How does a small protein hold on to a surface that is greasy in the middle and charged around the edges? That is the problem posed by the flagellar protein FliJ from Alphaproteobacteria. Its long helices offer leucine, valine and alanine, which favor nonpolar partners, but acids and bases stand close by, and a buried charge without a partner is costly. Our binder is a minibinder of 66 residues. Structures and binding outcomes alike are computed here, not measured.

Target sequence: MAGDTLDTLVRLAGRSVDNARRALQVLLAEEDRINADYAALAERIESESEMVRAKPEFGSQFGSFMVWAKDRREKLDAEMRELVPKIDTVRDALADAFAEQKKYEIAKQNRDEAEAADEKRKEGIAMDEMGLNAFRRKDGA

Starting binder sequence: GRREARSATLKIFKKLIKAFKEAIDSVPEGQQDVIKELVSGLKEILKEFKELQKEEEEEEEEEEEE

Predicted complex (target, then binder):
């Protein structure tokens, strides 16, 4: 009875942790996209800088580009400042859920070990009775 | 004992659901449905935990009345 309930709890906790890991991966993918946007901005700044060095008559256009680039960087910074605390909160909650799953797994292992030990005692009693009966039959014969 | 362990389990999973619900707006609209679906799945699993806890409490009350 308690063993069946424990098996179910282990399974439900495992499903919960698995679902939470999948949801966390969505948040981490968004973080990766923001980092890719940082990298793309850096590459764009380098390309525009090379162009204006080659054609100095475009200095006014480069100035306008850099105003845009600064604004772009500030927006990426704001997105990351919002996202990172949410990722951290989810990671902390997931760590607690994983620890809970592990507590149920340990309880199940302890139950399984106790049941195995009990089966050994029952086998030992049965073997003692068989040996005793075999001894009696040999003497009677 | 067991009642306290089940209560702690429920709190932990409720906290997890809350954390994901608060994070939904920080992902693109196309990915928000993915998180909502996973949160809905977590809520279903939480209902199963609550049902198990209720059954255990009823069994304990019957045993104590003897």
């Amino acid at each position: 009875m308690a063993g069946d309930t424990l098996d179910t709890l282990v399974r439900l906790a495992g499903r919960s942790v698995d679902n939470a890991r999948r949801a966390l991966q969505v948040l981490l993918a968004e973080e990766d996209r923001i980092n890719a946007d940082y990298a793309a901005l850096a590459e764009r700044i380098e390309s525009e800088s090379e162009m204006v060095r080659a054609k100095p008559e475009f200095g006014s256009q480069f100035g306008s580009f850099m105003v845009w680039a600064k604004d772009r960087r500030e927006k990426l910074d704001a997105e990351m400042r919002e996202l990172v605390p949410k990722i951290d909160t989810v990671r902390d909650a997931l760590a607690d859920a994983f620890a809970e799953q592990k507590k149920y797994e340990i309880a199940k292992q302890n139950r399984d070990e106790a049941e195995a030990a009990d089966e050994k005692r029952k086998e030992g009693i049965a073997m003692d009775e068989m040996g005793l009966n075999a001894f009696r039959r040999k003497d009677g014969a | 004992g067991r009642r306290e362990a089940r209560s702690a389990t429920l709190k932990i999973f409720k906290k997890l659901i809350k954390a994901f619900k608060e994070a939904i707006d920080s992902v693109p609209e196309g990915q928000q449905d993915v998180i909502k679906e996973l949160v809905s799945g977590l809520k279903e699993i939480l209902k199963e935990f609550k049902e198990l806890q209720k059954e255990e409490e009823e069994e304990e009350e019957e045993e104590e009345e003897e």

In the starting model, two binder helices lie against the target. Helix 1 places F13, L16, A19 and F20 along target residues such as A20, L94 and V90, while T9 hydrogen-bonds to target E100 and Y104. Helix 2 runs past target L27, A23, S16, L12 and L9, and binder V27 sits in the loop between the helices. Each variant is compared with the incumbent, the best design so far, and replaces it only if it is predicted to bind better.

## Trial 1: I45W

Position 45 is in binder helix 2. The I45W variant and the incumbent bind the target about equally. True or false?

Result: False; the variant is predicted to bind better. I45 touches target L12, R15 and S16; W45 rests on L12 and A13 instead. Elsewhere, binder K15 loses its salt bridge with target D96. The contacts do not plainly explain the gain, though tryptophan's larger aromatic surface may contribute. W45 is carried forward.

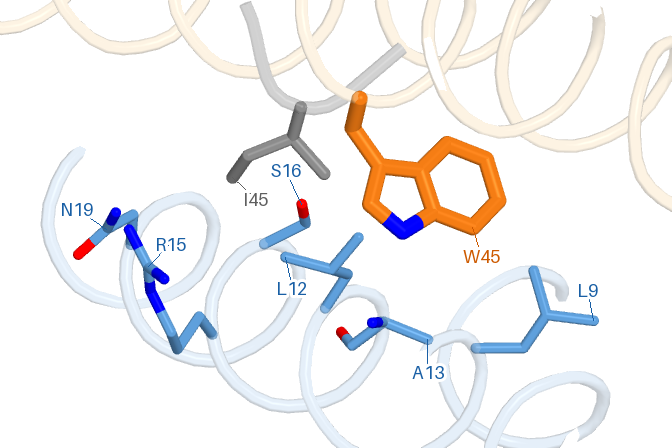
Close-up of I45W, with the old side chain in gray, the new one in orange and target residues, including L12, A13 and R15, in blue. The close-ups each come from a single predicted structure, whose polar contacts are dashed; the description keeps to bonds found in a majority of the models.

## Trial 2: I12K + L38I

How would binding shift if the binder took on I12K in helix 1 and L38I in helix 2?

Result: It would probably weaken, and by a lot. I12 lies against target D96, A97 and E100. K12 gains a salt bridge with E100, but gives up A97 and comes near the like-charged target K103. I38 loses its predecessor's contact with target A23. Exchanging a nonpolar side chain for a charged one may be part of the cost, but the pair cannot be separated. W45 remains in the incumbent.

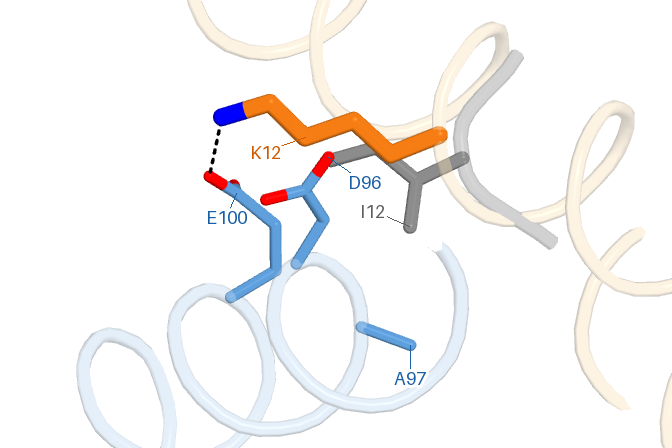
Close-up of I12K, with target residues D96, A97 and E100.

## Trial 3: L16M + L52D

I'd be very thankful if someone could tell me: does the variant with L16M in helix 1 and L52D in helix 2 gain or lose affinity?

Result: It loses affinity, by a wide margin in the prediction. In the incumbent, L16 lies on target A93 and L94, and L52 on T5. For the variant, the model settles on no pose it can trust, so the new contacts are unknown. Aspartate's charge is a poor substitute for leucine's nonpolar surface, which may matter here, but neither substitution is tested alone.

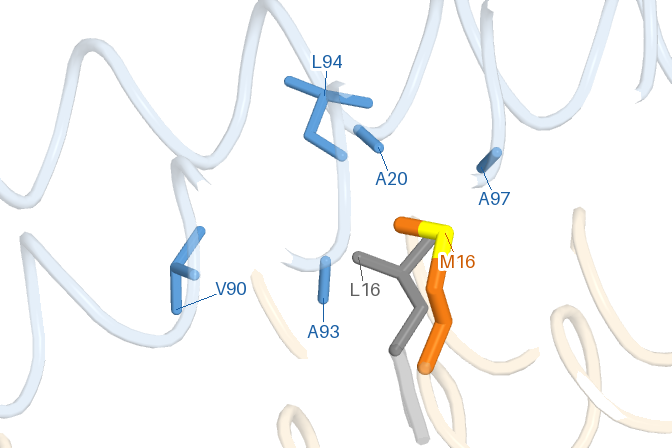
Close-up of L16M, laid onto the earlier design's pose, with target residues including A93 and L94.

## Trial 4: K15I + L52E

Good or bad for binding: K15I in helix 1 together with L52E in helix 2?

Result: Bad, and strongly so by prediction. K15 makes only light contact with target A93 and D96, while L52 packs against T5. Again the variant yields no dependable pose. One substitution removes a positive charge near an acid and the other puts a negative charge in place of a nonpolar side chain; either could hurt, and the pair does not say which does.

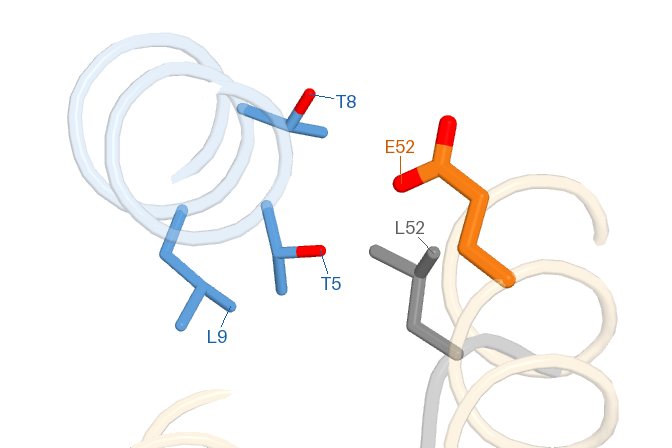
Close-up of L52E, with target residues T5, T8 and L9.

## Trial 5: W45I + E56Q

Both positions are in helix 2, and W45I restores the original isoleucine. The variant and the incumbent bind about equally. True or false?

Result: False; the variant is predicted to bind worse. I45 returns to target L12, R15 and S16, and Q56 gains a hydrogen bond to T5, where E56 makes only slight contact. Against that, binder F13 loses E100 and A19 loses T89. The result agrees with the preference for W45 seen in Trial 1, but E56Q may also play a part.

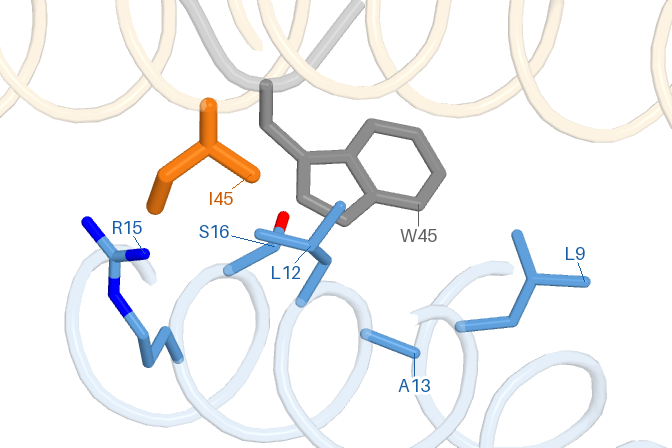
Close-up of W45I, with target residues including L12, A13, R15 and S16.

## Trial 6: F49L

How would binding shift if F49, in helix 2, became leucine?

Result: It would likely weaken greatly. F49 packs against target L9, and with L49 the model finds no reliable pose. Leucine is also nonpolar, so polarity is not the issue; a likelier reason is the loss of phenylalanine's larger, aromatic surface. This substitution is tested alone, so the predicted loss belongs to it.

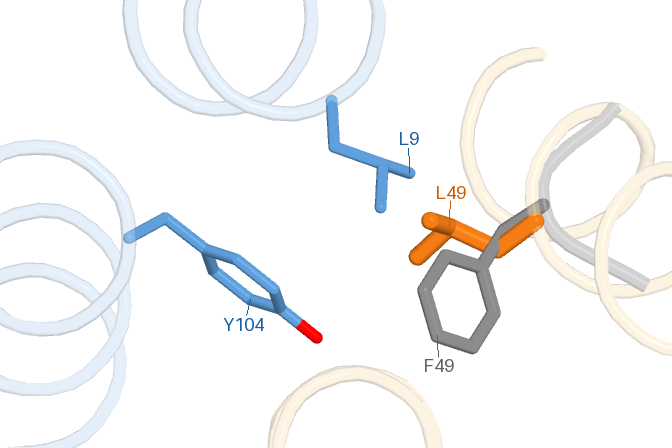
Close-up of F49L, laid onto the earlier design's pose, with target residues L9 and Y104.

## Trial 7: T9K + K15L

I'd be very thankful for a verdict on this helix 1 pair: does it lose or gain affinity relative to the incumbent?

Result: It loses affinity, with a large predicted drop. T9 hydrogen-bonds to target E100 and Y104 and packs against both. A lysine might seem a fair partner for E100, yet no trustworthy pose emerges. Meanwhile K15L removes a positive charge near D96. The two effects stay entangled.

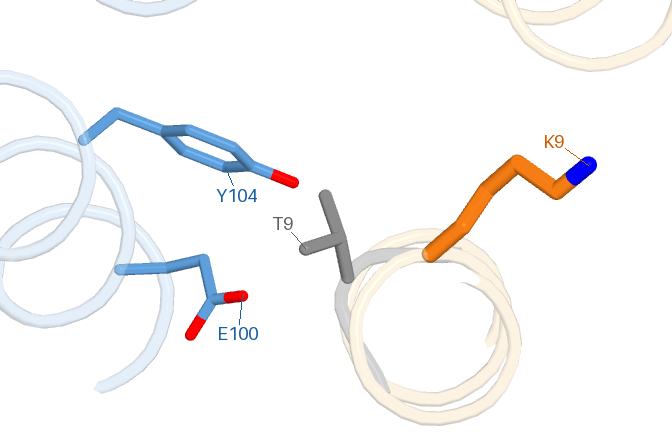
Close-up of T9K, laid onto the earlier design's pose, with target residues E100 and Y104.

## Trial 8: L16I + F20Y

Good or bad for binding: L16I and F20Y, both in helix 1?

Result: Bad, by a wide predicted margin. L16 meets target A93 and L94, while F20 sits among A20, A23, L24 and V90. The variant's pose cannot be relied on. Tyrosine brings a polar hydroxyl to a mostly nonpolar patch, a possible reason, but L16I shares the blame until the two are tested apart.

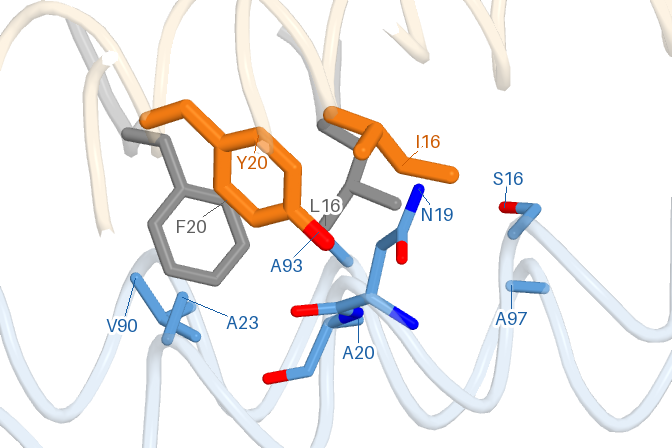
Close-up of L16I and F20Y, with target residues including A20, A23, V90 and A93.

## Trial 9: R6M + K15L

Two positive charges leave helix 1. The variant and the incumbent bind about equally. True or false?

Result: False; the variant is predicted to bind far worse. M6 keeps only the light touch on target Y104 that R6 has, and L15 holds no lasting contact. Binder T9 loses its packing on E100, and F13 leaves A97 and E100, though F13 gains L12. Losing positive charge beside an acidic stretch of the target may contribute.

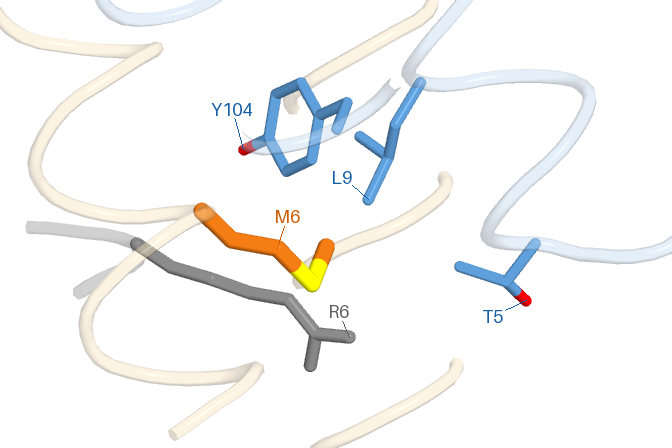
Close-up of R6M, with target residues T5, L9 and Y104.

## Trial 10: V27R

How would binding shift if V27, in the loop between the helices, became arginine?

Result: It would likely weaken severely. V27 nestles against target V26 and L27, but R27 finds no stable partner. The whole pose moves: T9 loses its packing on E100 and Y104, while K15 gains a salt bridge with D96. A charged side chain is probably a poor match for this nonpolar spot, and here the substitution stands alone.

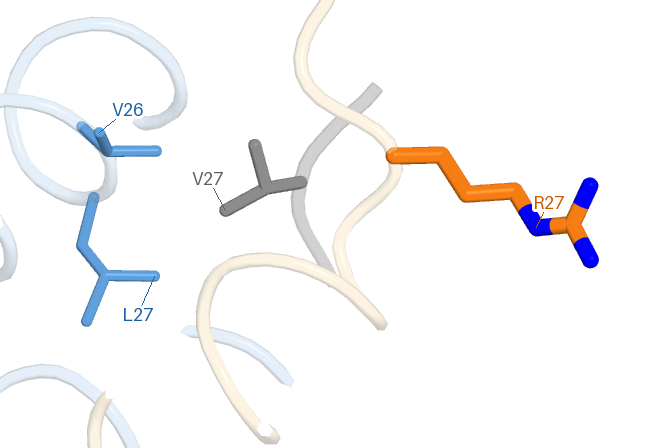
Close-up of V27R, with target residues V26 and L27.

## Trial 11: A19V

I'd be very thankful to know whether A19V, a small enlargement in helix 1, loses or gains affinity.

Result: It loses affinity, and the predicted loss is large. A19 lies against target T89 and V90; with V19 the model commits to no pose. Valine is nonpolar too, so extra bulk in a tight space is the more plausible reason.

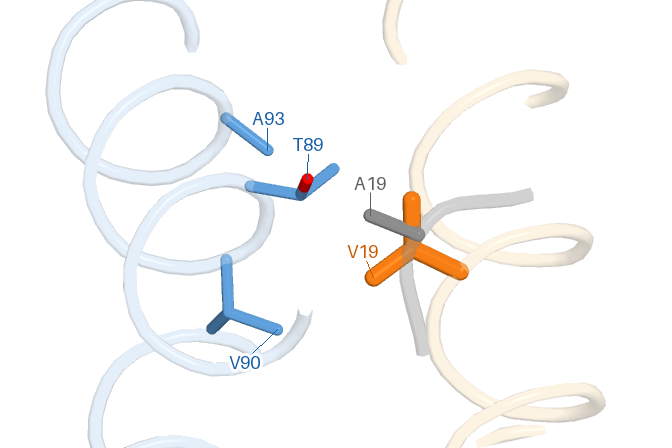
Close-up of A19V, with target residues T89, V90 and A93.

## Trial 12: I35F + L42F

Good or bad for binding: two phenylalanines in helix 2?

Result: Bad, strongly so by prediction, even though contacts increase. F35 packs against target A23, V26 and L27, where I35 makes only light contact, and F42 adds N19 and A20 to S16. The one listed loss is binder V27's contact with L27. The contacts do not explain the outcome, which is a useful warning against simply counting them.

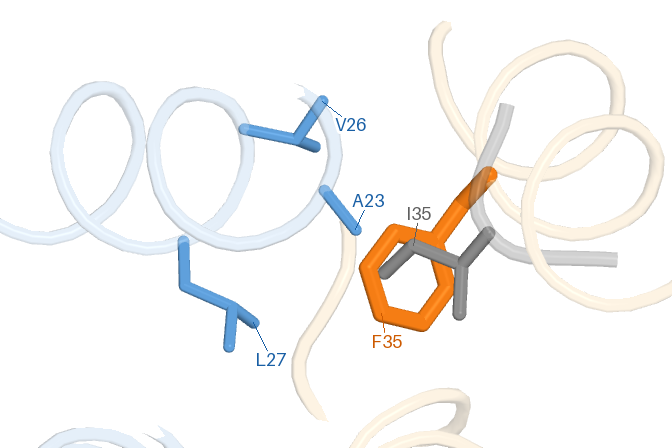
Close-up of I35F, with target residues A23, V26 and L27.

## Trial 13: R6F

In helix 1, R6 becomes phenylalanine. The variant and the incumbent bind the target about equally. True or false?

Result: True, about equally, by prediction. R6 only grazes target Y104, whereas F6 packs against L9, and binder R2 picks up M1. A new nonpolar contact may offset the lost charge. With no predicted gain, F6 is not carried forward.

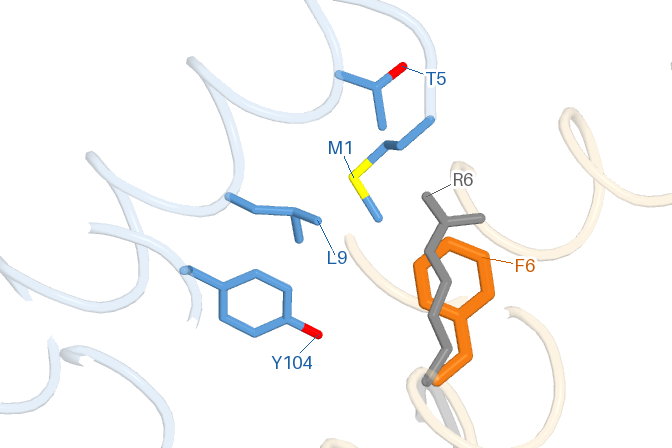
Close-up of R6F, with target residues M1, T5, L9 and Y104.

## Trial 14: L16I + A19P

How would binding shift with L16I and A19P, both within helix 1?

Result: It would probably weaken by a large amount. I16 moves to target S16 and A20, and P19 keeps V90 but loses T89. The pose shifts, and T9 loses its hydrogen bond to E100 and its packing on E100 and Y104. Proline tends to disrupt helices, which may underlie the shift, though L16I is present too.

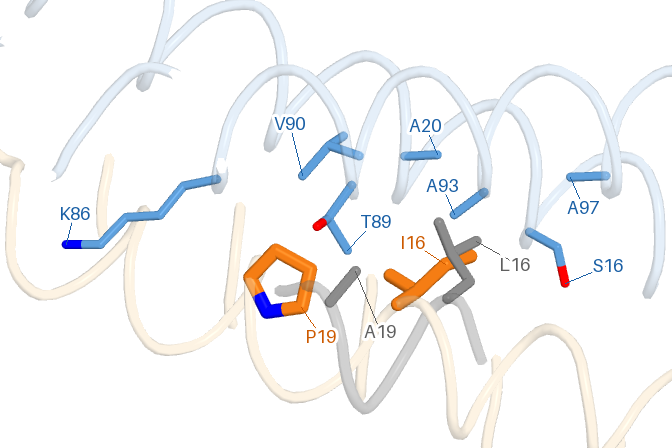
Close-up of L16I and A19P, with target residues including S16, A20, T89 and V90.

## Trial 15: T9N + A19Y

I'd be very thankful if you could tell me whether this helix 1 pair loses or gains affinity.

Result: It loses affinity, heavily, in the prediction. T9 gives up its place beside target E100 and Y104, A19 its place on T89 and V90, and no credible pose replaces them. Tyrosine is far bulkier than alanine, so crowding is a reasonable suspicion, but T9N is not cleared.

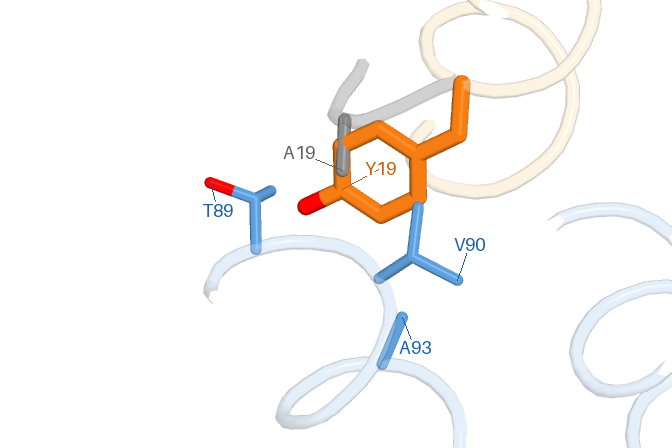
Close-up of A19Y, with target residues T89, V90 and A93.

## Trial 16: T9S

Good or bad for binding: T9S, which keeps the hydroxyl?

Result: Bad, and by a wide predicted margin. S9 retains both hydrogen bonds, to target E100 and Y104, and still packs on E100, but not on Y104. Serine lacks threonine's methyl group, which probably accounts for that lost packing. Binder V27 also loses L27, while K15 gains a salt bridge with D96.

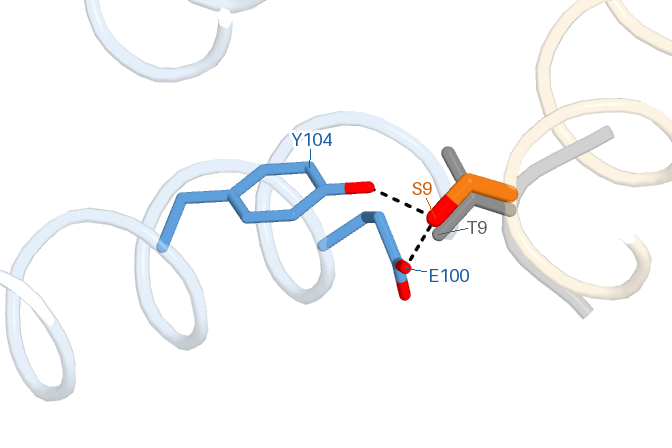
Close-up of T9S, with target residues E100 and Y104.

## Trial 17: G41D + W45I

In helix 2, G41D arrives as W45 returns to isoleucine. The variant and the incumbent bind about equally. True or false?

Result: False; the variant is predicted to bind better. G41 has no lasting contact, while D41 lightly touches target R15 and N19; its negative charge plausibly suits R15. I45 is back on L12, R15 and S16. Elsewhere R6 gains a hydrogen bond to Y104 and K15 a salt bridge with D92, though F13 loses A97 and E100. This trial cannot divide the credit. D41 and I45 both enter the incumbent.

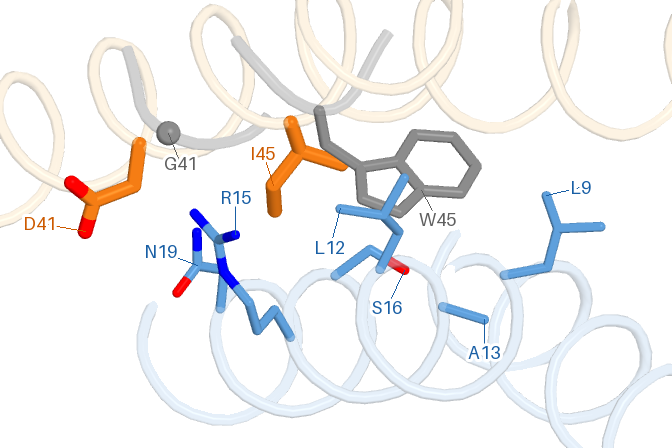
Close-up of G41D and W45I, with target residues including L12, R15, S16 and N19.

## Trial 18: A19K

How would binding shift if A19, in helix 1 of the new incumbent, became lysine?

Result: It would likely weaken greatly. A19 rests on target V90; K19 contacts T89 instead. R6 loses its hydrogen bond to Y104 and K15 its salt bridge with D92, although F13 gains A13 and A97. A long, charged side chain is probably ill suited to this small, nonpolar spot.

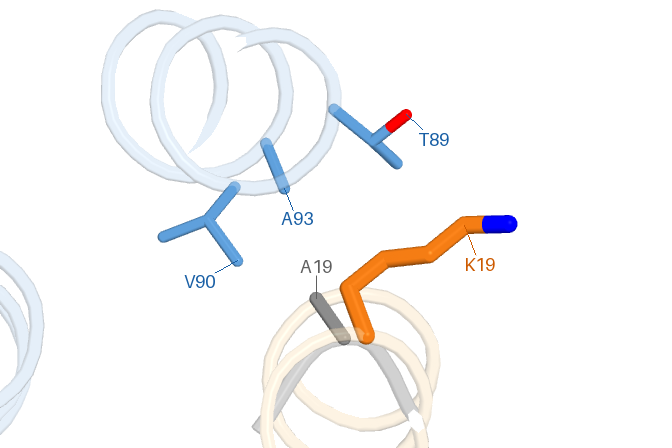
Close-up of A19K, with target residues T89, V90 and A93.

## The final design

The incumbent after Trial 17 is the overall best, and is predicted to bind far better than the start. Since position 45 is isoleucine again, the two differ only by G41D, so that comparison, unlike Trial 17, isolates the aspartate.

Final binder sequence: GRREARSATLKIFKKLIKAFKEAIDSVPEGQQDVIKELVSDLKEILKEFKELQKEEEEEEEEEEEE

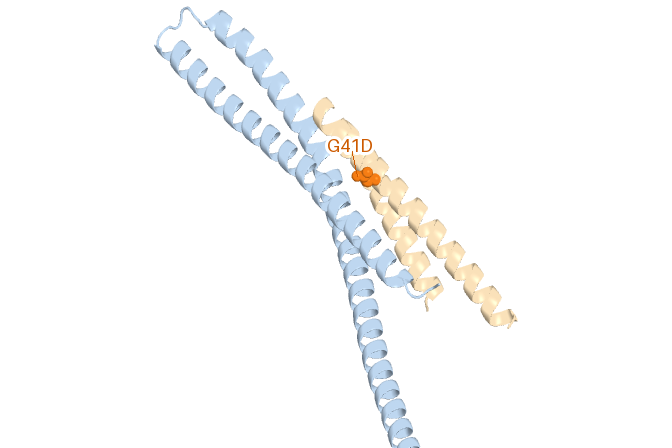
The whole final complex, with the target in pale blue, the binder in pale orange and the side chains that differ from the start as orange spheres.

## What this target wants from a binder

What do the predictions favor? In helix 1, they favor threonine at position 9, where hydrogen bonds to target E100 and Y104 combine with packing; even serine falls well short. Position 19 calls for alanine: valine and lysine each fail alone, and proline and tyrosine fail in pairs.

Nonpolar contacts carry much of the rest. Phenylalanine at 49 suits target L9 better than leucine does, and valine at 27 suits V26 and the loop's surroundings better than arginine. Keeping I12, L16, F20 and L52 is also favored, more tentatively, because their replacements were tested only in pairs. The same doubt covers I35, L38 and L42.

Charge helps where it has a partner. D41 near target R15 is the clearest case, and K15 near D92 and D96 looks worth keeping, though its replacements also came in pairs. Position 6 is more forgiving, with arginine and phenylalanine about equal when tested in the earlier incumbent. Position 45 depends on context: tryptophan beats isoleucine in the starting design, yet the best design has isoleucine alongside D41.

What should a designer avoid? Above all, bulk or charge at position 19, charge in the loop at 27, and the assumption that more contacts must mean stronger binding.